# Substitutions in an antibody Fv against ATP synthase subunit delta

The target was ATP synthase subunit delta from Chlorobium phaeovibrioides: MSSVIASRRYAYAFLSAAEAGGFLETVTGEMQMVGETLAASRDLQRALASPLINADRKTHLLEEIFAEAVGDKMMLFLRLIAHKKRAGILGGITQEFAALLDEKNGIVNAAVTSATELSDSQQKALSRSLEGYTGKKVRSAMKIDESLIGGLSVKIGDTIFDGSVRHQLQLLREKLVAVEA

The starting Fv, with heavy (HC) and light (LC) chains each numbered sequentially: VH: DVQLQESGPSLVKPSQTLSLTCSVTGDSKEYTRWSWIRKFPGNRLEYMGYVRLDGDTYYNPSLKSRISITRDTSKNQYYLDLNSVTTEDTATYYCANGGLAYWGQGTLVTVSA VL: DIVLTQSPATLSVTPGNSVSLSCRASQSVILLLHWYQQKSHESPRLLIKYIKQSVSGIPSRFSGSGSGTDFTLSINSVETEDFGMYFCQQSYLGSKTFGGGTKLEIK

Co-folded model of the target and the binder:
């Protein structure tokens, strides 16, 4: 089983249990904090992935960091992950949990790469255009890549919208001319 | 916040069992492990072990044949028993939460004949 | 067991000066290294957690640094209330050990 599939399976099971038990809001914040803690420490990630550190030791490691930062439901989940020898994919689990929650809430994540920094008005216009296209709320993650010729690239899921700003302005202009006619 | 208070005898004879109680008050619901630590004459600190609310324990290997840490969650009390003490067990004993952020005031236990 | 070696054993300092206290681990403790202060007749007080993370209610003149096996507690502009014992403590892999301590005393 790939680590992505395993991560999603654990995330789905925990999200489902949290919904059924009425504690989803609490563990949503805690899962985000767990993910941020992992992202901030390569050494922690390496320790959790190491085959030289057994499950009991990984459980103690997670408890030392999280037992007094998260509630009992989250701590039980972390202990289960370590007991099942899946502590090494905990970062992936936190990412898949966030993705599943976005799916539940109708939020689409857009990866936006642009040649130059977008102004606030340009970011708003892009966001409205993407929400119009998708029919859903859009959360945009912005990145600057000066090697892009003439524009921006937007990735939503597997779909890439790769085009210049000039091309998109031309499409808008064509629509405006058609209305005046 | 959480408050911790150690209680028990201040004098124990060699070969007897040292028994201490940690009483926890305040907002303790988020803390699931409770620890015992001791400080010897000469300022050496030794972590002794913890008990979880589910009863599971961790003991320092140097003590594992003599130590027992238990709990009564209805009283919010946590107990240390140290068997077969010698004068080398003379120390100030502290309880604390699992993360060692909140400590009791400590109680001096002297082991002498 | 992981051995924590603190140096120096005693550090004499004039109030207002800055000092650094050393803690060396016999093996990597990742991020699980913490610093405590203990004054006479008081319980240990957590100063710095996870190498360098601040603790609520602790003055900003206390800071931590280090990685791997070598760690430092820094006190910028020591105040008279800072004199006492300082311990490092590690919690890696379920074990917990303390260093032997550094006594900070007035010069």
């Amino acid at each position: 089983m790939s680590s992505v599939i395993a991560s999603r399976r654990y995330a789905y099971a925990f999200l489902s249990a949290a919904e059924a038990g009425g504690f989803l809001e609490t563990v949503t914040g805690e899962m985000q904090m767990v993910g941020e803690t992992l992202a901030a420490s390569r050494d922690l990630q390496r320790a959790l992935a190491s085959p030289l550190i057994n499950a009991d030791r990984k459980t103690h490691l997670l408890e030392e960091i999280f037992a007094e930062a998260v509630g009992d439901k989250m701590m039980l989940f972390l202990r289960l992950i370590a007991h099942k020898k899946r502590a090494g994919i905990l970062g992936g689990i936190t990412q898949e949990f966030a993705a599943l929650l976005d799916e539940k809430n109708g939020i689409v994540n857009a990866a936006v790469t642009s040649a130059t920094e977008l102004s606030d008005s340009q970011q708003k216009a892009l966001s409205r255009s993407l929400e119009g296209y998708t029919g859903k709320k859009v959360r945009s993650a912005m990145k600057i890549d000066e090697s892009l010729i003439g524009g921006l690239s937007v990735k939503i899921g597997d779909t890439i919208f790769d085009g210049s700003v000039r091309h998109q302005l031309q499409l808008l202009r064509e629509k405006l001319v058609a209305v005046e006619a | 916040d959480v408050q911790l208070q150690e209680s028990g005898p201040s004098l124990v004879k060699p070969s007897q069992t040292l028994s201490l109680t940690c009483s926890v008050t305040g907002d303790s619901k988020e803390y699931t492990r409770w620890s015992w630590i001791r400080k010897f004459p000469g300022n050496r600190l030794e972590y002794m072990g913890y008990v979880r609310l589910d009863g599971d324990t961790y003991y320092n290997p140097s003590l594992k044949s003599r130590i027992s840490i238990t709990r009564d969650t209805s009283k919010n009390q946590y107990y240390l028993d140290l068997n077969s003490v010698t004068t080398e067990d003379t120390a100030t004993y502290y309880c604390a939460n699992g993360g060692l952020a909140y400590w009791g005031q400590g109680t001096l236990v002297t082991v002498s004949a | 067991d992981i051995v924590l070696t603190q140096s120096p054993a005693t550090l004499s300092v004039t109030p207002g000066n800055s000092v650094s206290l050393s803690c060396r681990a016999s093996q990597s403790v990742i991020l699980l290294l913490h610093w405590y202060q203990q004054k006479s007749h008081e319980s240990p007080r957590l100063l710095i957690k996870y190498i360098k993370q601040s603790v609520s209610g602790i003055p900003s003149r206390f800071s931590g640094s280090g990685s791997g096996t070598d760690f430092t507690l820094s006190i910028n502009s020591v105040e008279t209330e800072d004199f006492g014992m300082y311990f490092c403590q590690q919690s890696y892999l379920g074990s917990k050990t303390f260093g032997g301590g550094t006594k900070l005393e007035i010069k």

All structures and outcomes here were computed, and none was confirmed by experiment.

## 1. HC Y50S/N97H

The HC Y50S/N97H mutant ranked lower than the starting design and was dropped. HC Y50 in CDR-H2 had hydrogen-bonded to target H60, and HC N97 in CDR-H3 to target E68. The mutant could not be placed reliably, so losing either bond was a possible but unconfirmed cause.

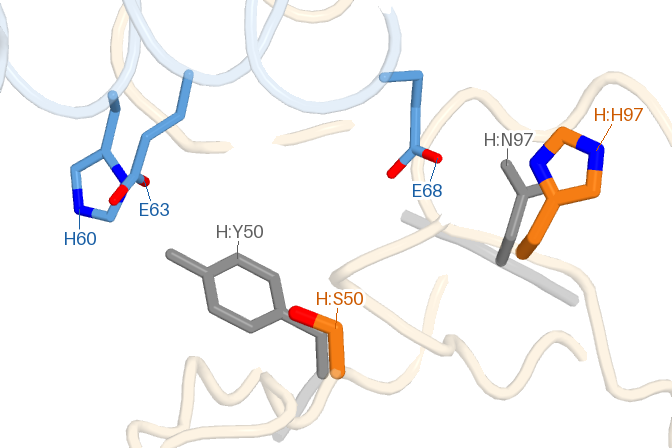
HC Y50S/N97H with target H60, E63 and E68, showing old side chains in gray, new ones in orange and target residues in blue. The close-ups each come from a single predicted structure, whose polar contacts are dashed; the text goes by what most predictions agree on, which may be fewer bonds.

## 2. LC G94R

Predicted affinity increased with LC G94R, which became the current lead. The CDR-L3 glycine had only grazed target H60, whereas arginine lay against that histidine and formed a salt bridge with target D56. The backbones of LC S91 and Y92 also gained hydrogen bonds to H60, and LC Y92 met target L61, although HC N97 lost its packing against target E68. A long, positive side chain apparently reached an unused carboxylate and helped seat the loop.

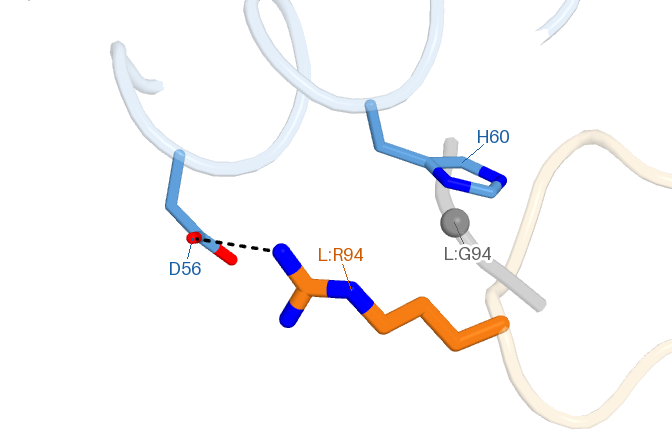
LC G94R with target D56 and H60.

## 3. LC L31P

LC L31P was predicted to be harmful. The CDR-L1 leucine had rested on target L44, but proline only brushed target D43 and L61. LC I30 lost target A47 and LC S91 its hydrogen bond to target E64, while LC L32 gained contact with E64. Proline probably lacked the reach for this hydrophobic patch and may have distorted the loop.

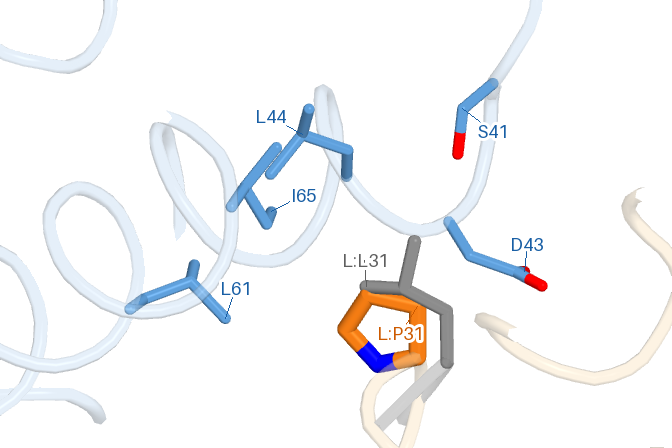
LC L31P with target D43, L44, L61 and I65.

## 4. LC I30R/Y92F

The LC I30R/Y92F mutant ranked far lower than the current lead. LC I30 had touched target D43 and A47, while LC Y92 lay along target R57 and L61 and hydrogen-bonded to R57. No dependable pose emerged. Either a charge near target R46 and R57 or removal of the tyrosine hydroxyl could have been responsible.

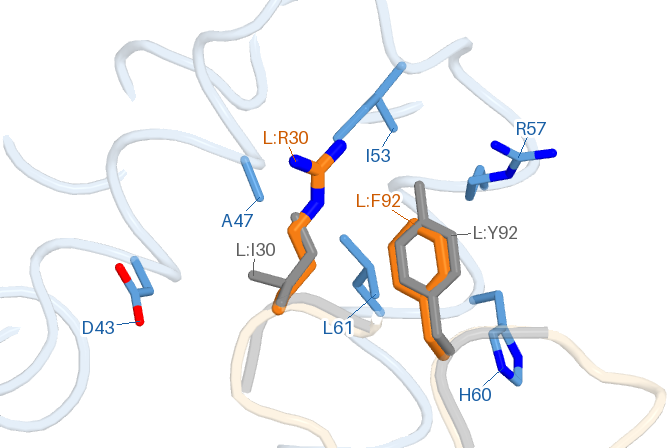
LC I30R/Y92F laid onto the earlier design's pose, with target D43, A47, R57 and L61.

## 5. LC I30F

LC I30F was predicted to bind better and took over as the current lead. Phenylalanine kept the isoleucine's contact with target A47 and exchanged target D43 for I53, a loop residue that LC Y92 now reached too. LC L32 traded target I65 for E64. The larger ring seemed to suit the position because it faced nonpolar partners in place of an aspartate.

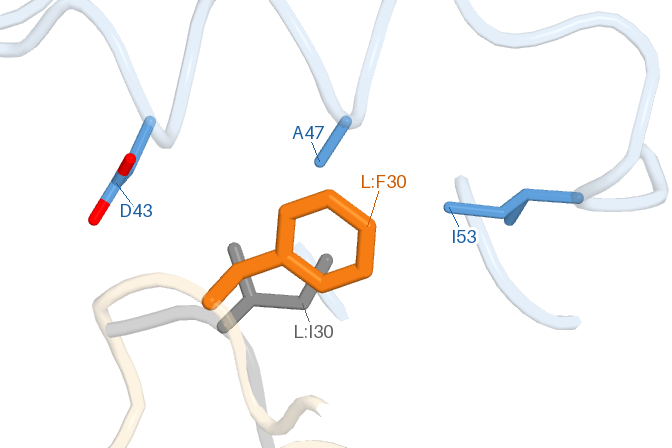
LC I30F with target D43, A47 and I53.

## 6. LC L31I/Y50D

With LC L31I/Y50D, predicted affinity decreased. LC L31 had contacted target L44, and LC Y50 in CDR-L2 had covered target I65 while hydrogen-bonding to the backbone of target E64. Neither replacement held a lasting contact. LC F30 moved from target A47 and I53 to L44, and LC L32 left target L61. Isoleucine's branching may have fitted poorly, or aspartate may have been too short and too negative beside E64.

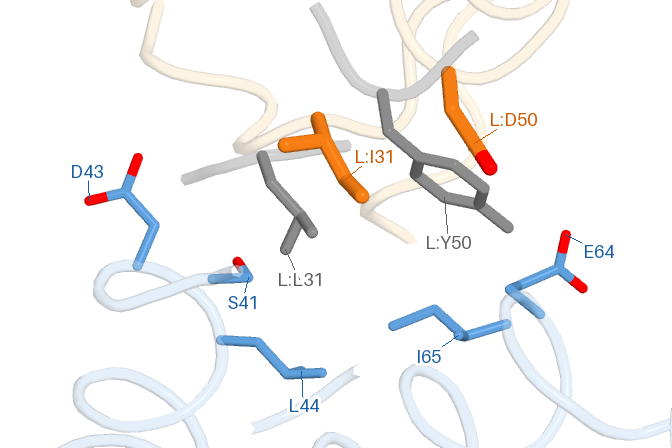
LC L31I/Y50D with target L44, E64 and I65.

## 7. LC L31M/L93D

LC L31M/L93D ranked higher, making it the current lead. Where LC L31 had touched target L44 alone, flexible methionine spread across D43, L44 and I65. In CDR-L3, aspartate kept the leucine's contact with target R57 and added a salt bridge to it. LC L32 lost contact with target E64. Both substitutions made chemical sense, but their contributions could not be separated.

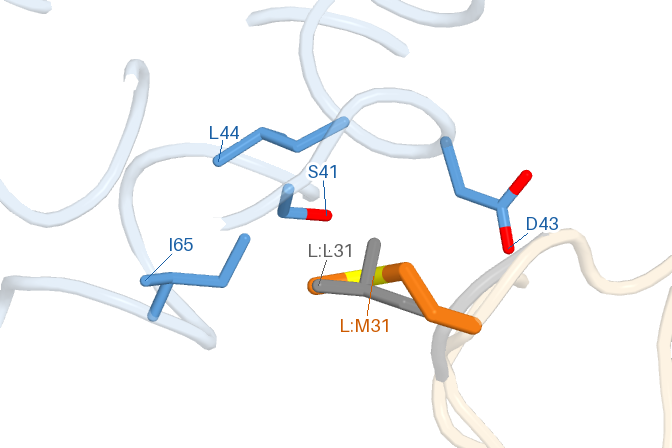
LC L31M with target D43, L44 and I65.

## 8. LC Y92E

LC Y92E was predicted to bind far worse, and its position on the target was uncertain. The tyrosine had spanned target I53, R57 and L61. Although glutamate might in principle pair with R57, it lacks a broad ring to cover the flanking hydrophobic residues, which was the likely problem.

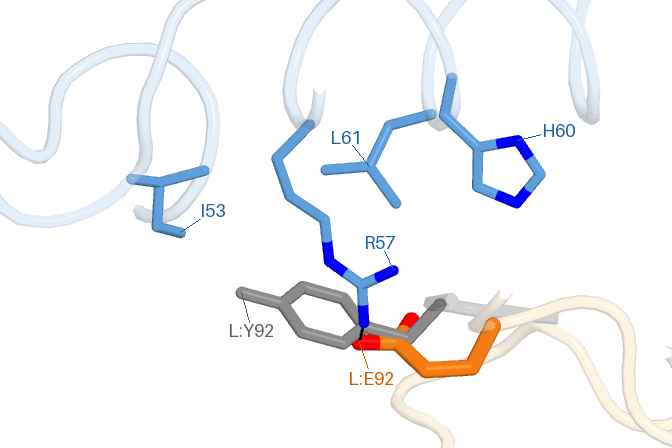
LC Y92E with target I53, R57 and L61.

## 9. HC R52L

The HC R52L mutant ranked lower. This CDR-H2 arginine had formed a salt bridge with target E63 while sitting close to the like charge of target R79. Leucine made no persistent contact, suggesting that the bridge was worth more than relief from any repulsion.

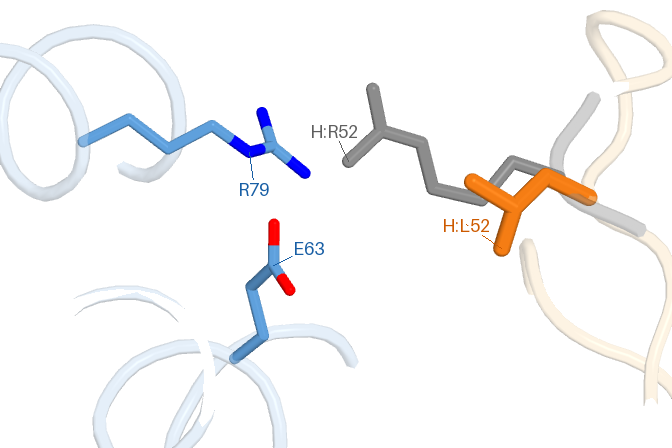
HC R52L with target E63 and R79.

## 10. LC M31R

Predicted affinity decreased sharply with LC M31R. Methionine had lain across target D43, L44 and I65, and the mutant gave no trustworthy pose. Arginine is also long and flexible, but its charge was presumably costly against L44 and I65, even with D43 nearby.

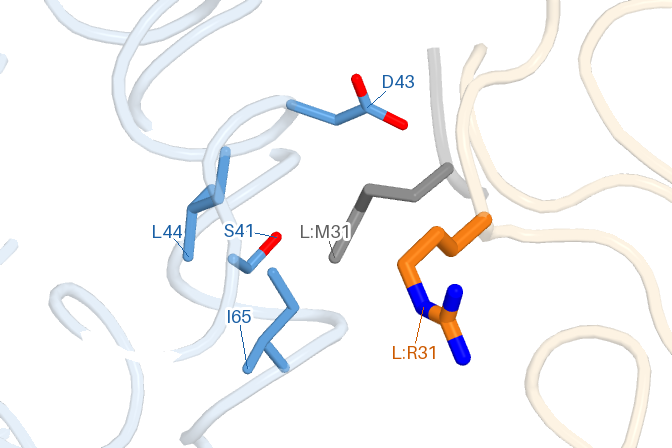
LC M31R with target D43, L44 and I65.

## 11. HC R33H

HC R33H was predicted to bind worse. The CDR-H1 arginine had formed a salt bridge with target E64, while histidine merely skimmed target E63 and E68. Shorter and mostly neutral, it was probably a poor partner for this acidic stretch of helix.

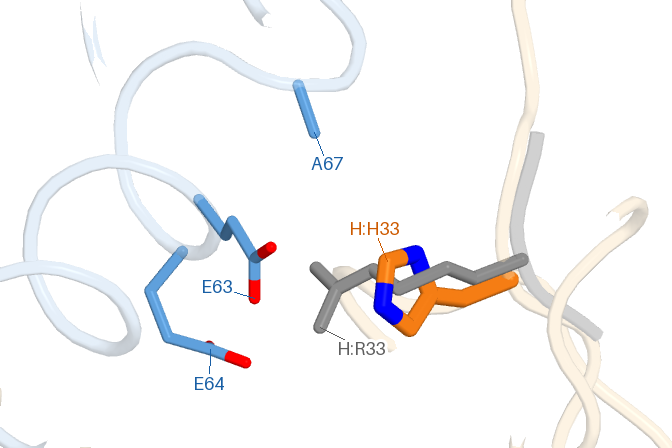
HC R33H with target E63 and E64.

## 12. HC Y31W and LC F30Y

Combining HC Y31W with LC F30Y was predicted to be harmless but no help, so the current lead stayed. In CDR-H1, tryptophan leaned on target E68 as tyrosine had. LC Y30 retained target A47 and I53 and added R46. LC L32 regained target E64, but HC G99 lost its backbone hydrogen bond to E68. Both sites appeared to tolerate another aromatic, though opposing effects could have cancelled.

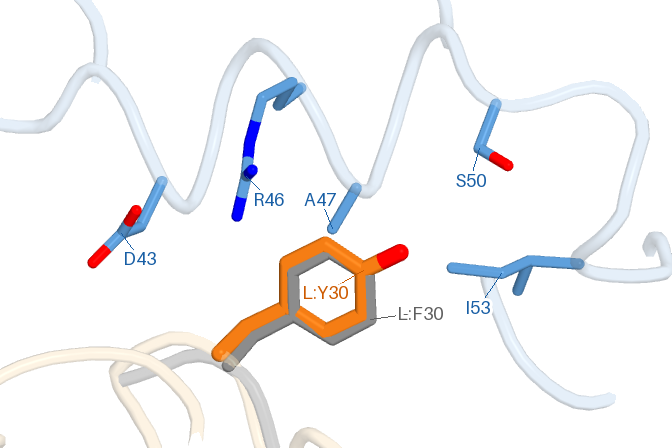
LC F30Y with target R46, A47 and I53.

## 13. LC L32S

LC L32S ranked far lower and could not be docked with confidence. The CDR-L1 leucine had sat against target L61. A small, polar serine would leave that side chain poorly covered, so this modest-looking contact was probably central to the fit.

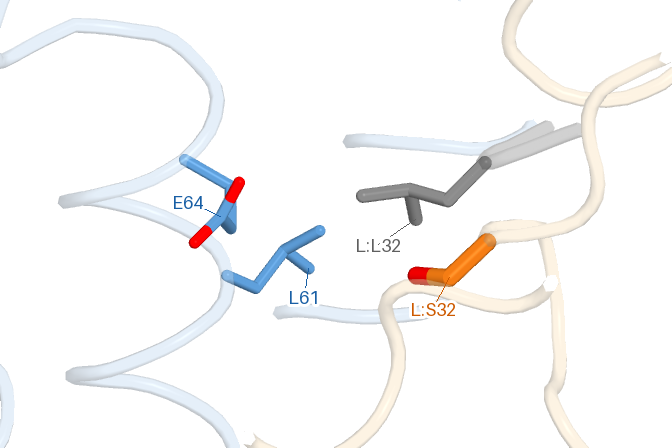
LC L32S with target L61 and E64.

## 14. LC Y50G

Predicted affinity decreased for LC Y50G. Glycine replaced neither the tyrosine's hydrogen bond to the target E64 backbone nor its cover of target I65. LC L32 picked up I65, but LC Y92 lost target I53. Having been made alone, this substitution implied that losing the tyrosine could also have accounted for mutant 6.

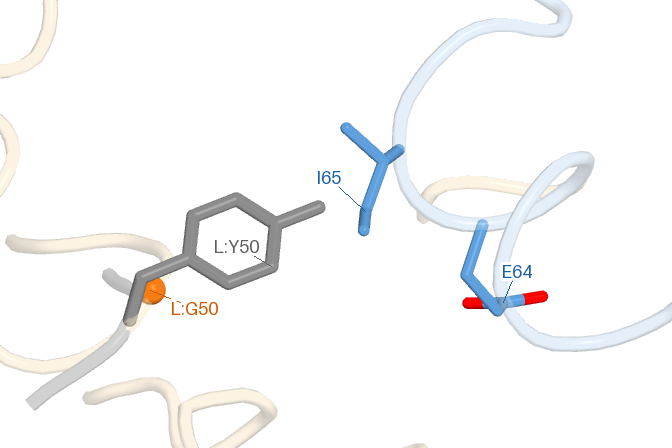
LC Y50G with target E64 and I65.

## 15. HC G98R and LC M31Y/Y50N/I51F

HC G98R together with LC M31Y/Y50N/I51F ranked lower. In CDR-H3, arginine exchanged the glycine's backbone hydrogen bond to target E68 for packing and a salt bridge. LC Y31 kept only target I65 from the methionine's patch. LC N50 lost the tyrosine's hold on target E64 and I65, and LC F51 lost the isoleucine's faint touch on target D43.

The pose shifted: HC K29 hydrogen-bonded to the backbone of target E68 and V70, and the HC E30 backbone to target D72. Meanwhile, HC Y31 lost its packing and HC N97 and G99 their hydrogen bonds to E68. The new polar contacts apparently did not compensate, though no single substitution could be blamed.

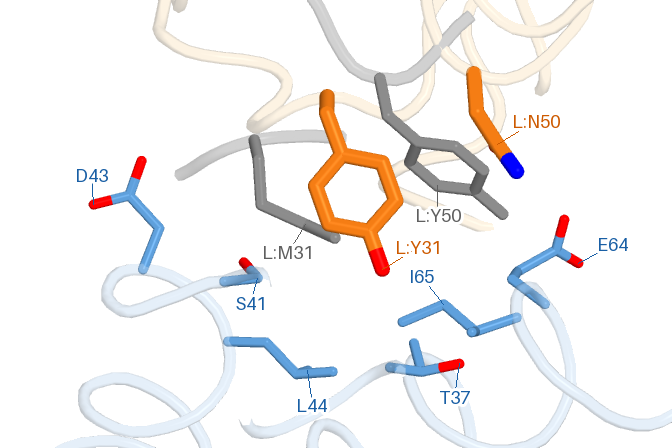
LC M31Y/Y50N with target D43, L44, E64 and I65.

## 16. HC T32P/W34Y/G99T and LC D93S

HC T32P/W34Y/G99T with LC D93S was predicted to bind better and became the current lead. In CDR-H1, HC T32 had only grazed target A67 and D72, whereas proline settled against A67 and E68. HC position 34 stayed clear of the target with either ring. In CDR-H3, HC T99 preserved the glycine's backbone hydrogen bond to E68 and added side-chain hydrogen bonding and packing.

LC S93 gave up the salt bridge with target R57, touching it and H60 only lightly, so that bridge was dispensable in this combination. A closer fit around E68 was a plausible source of the gain, but no substitution was tested alone.

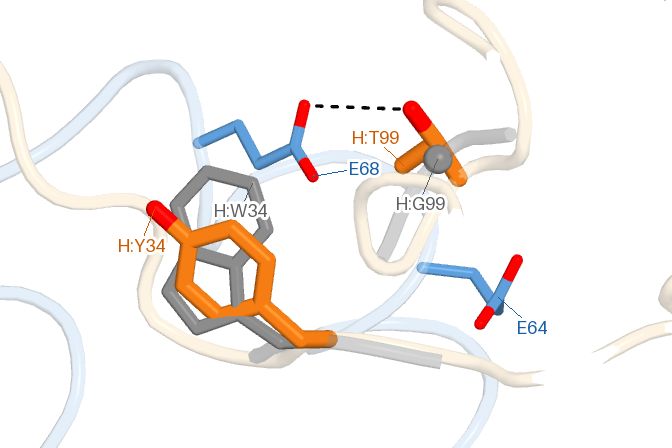
HC W34Y/G99T with target E64 and E68.

## The final design and the target's preferences

Mutant 16 was the best overall, ranking far higher than the start with a confidently predicted interface. It carried HC T32P/W34Y/G99T and LC I30F/L31M/L93S/G94R.

Its sequence was: VH: DVQLQESGPSLVKPSQTLSLTCSVTGDSKEYPRYSWIRKFPGNRLEYMGYVRLDGDTYYNPSLKSRISITRDTSKNQYYLDLNSVTTEDTATYYCANGTLAYWGQGTLVTVSA VL: DIVLTQSPATLSVTPGNSVSLSCRASQSVFMLLHWYQQKSHESPRLLIKYIKQSVSGIPSRFSGSGSGTDFTLSINSVETEDFGMYFCQQSYSRSKTFGGGTKLEIK

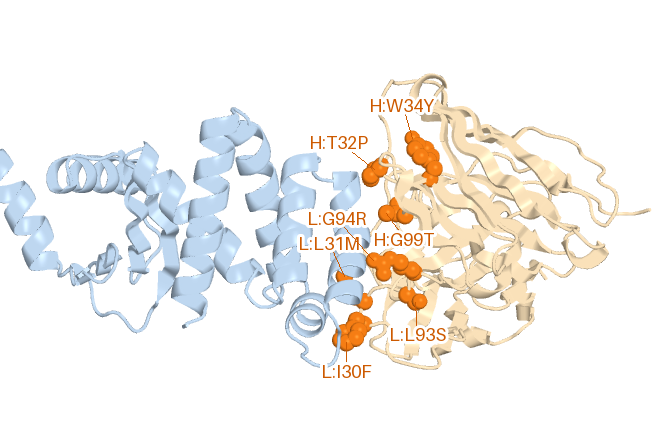
The final complex, with the target in pale blue, the binder in pale orange and side chains that differ from the start as orange spheres.

The predictions favored hydrophobic light-chain cover for the target's nonpolar surface. That meant an aromatic at LC 30 for target A47 and I53, a flexible, uncharged residue such as methionine at LC 31 for L44 and I65, and leucine at LC 32 for L61. Tyrosine suited LC 50, against target E64 and I65, and LC 92, across I53, R57 and L61.

The target's acidic residues called for long, positive partners: LC R94 for D56, HC R52 for E63, and HC R33 for E64, which also paired with the untested LC K96. Target E68 was held by hydrogen bonds from HC N97, G98 and T99, with HC Y31 and P32 alongside.

The predictions argued against charge at LC 31 or 92, proline at LC 31, small residues at LC 32 or 50, and giving up the arginines at HC 33 and 52.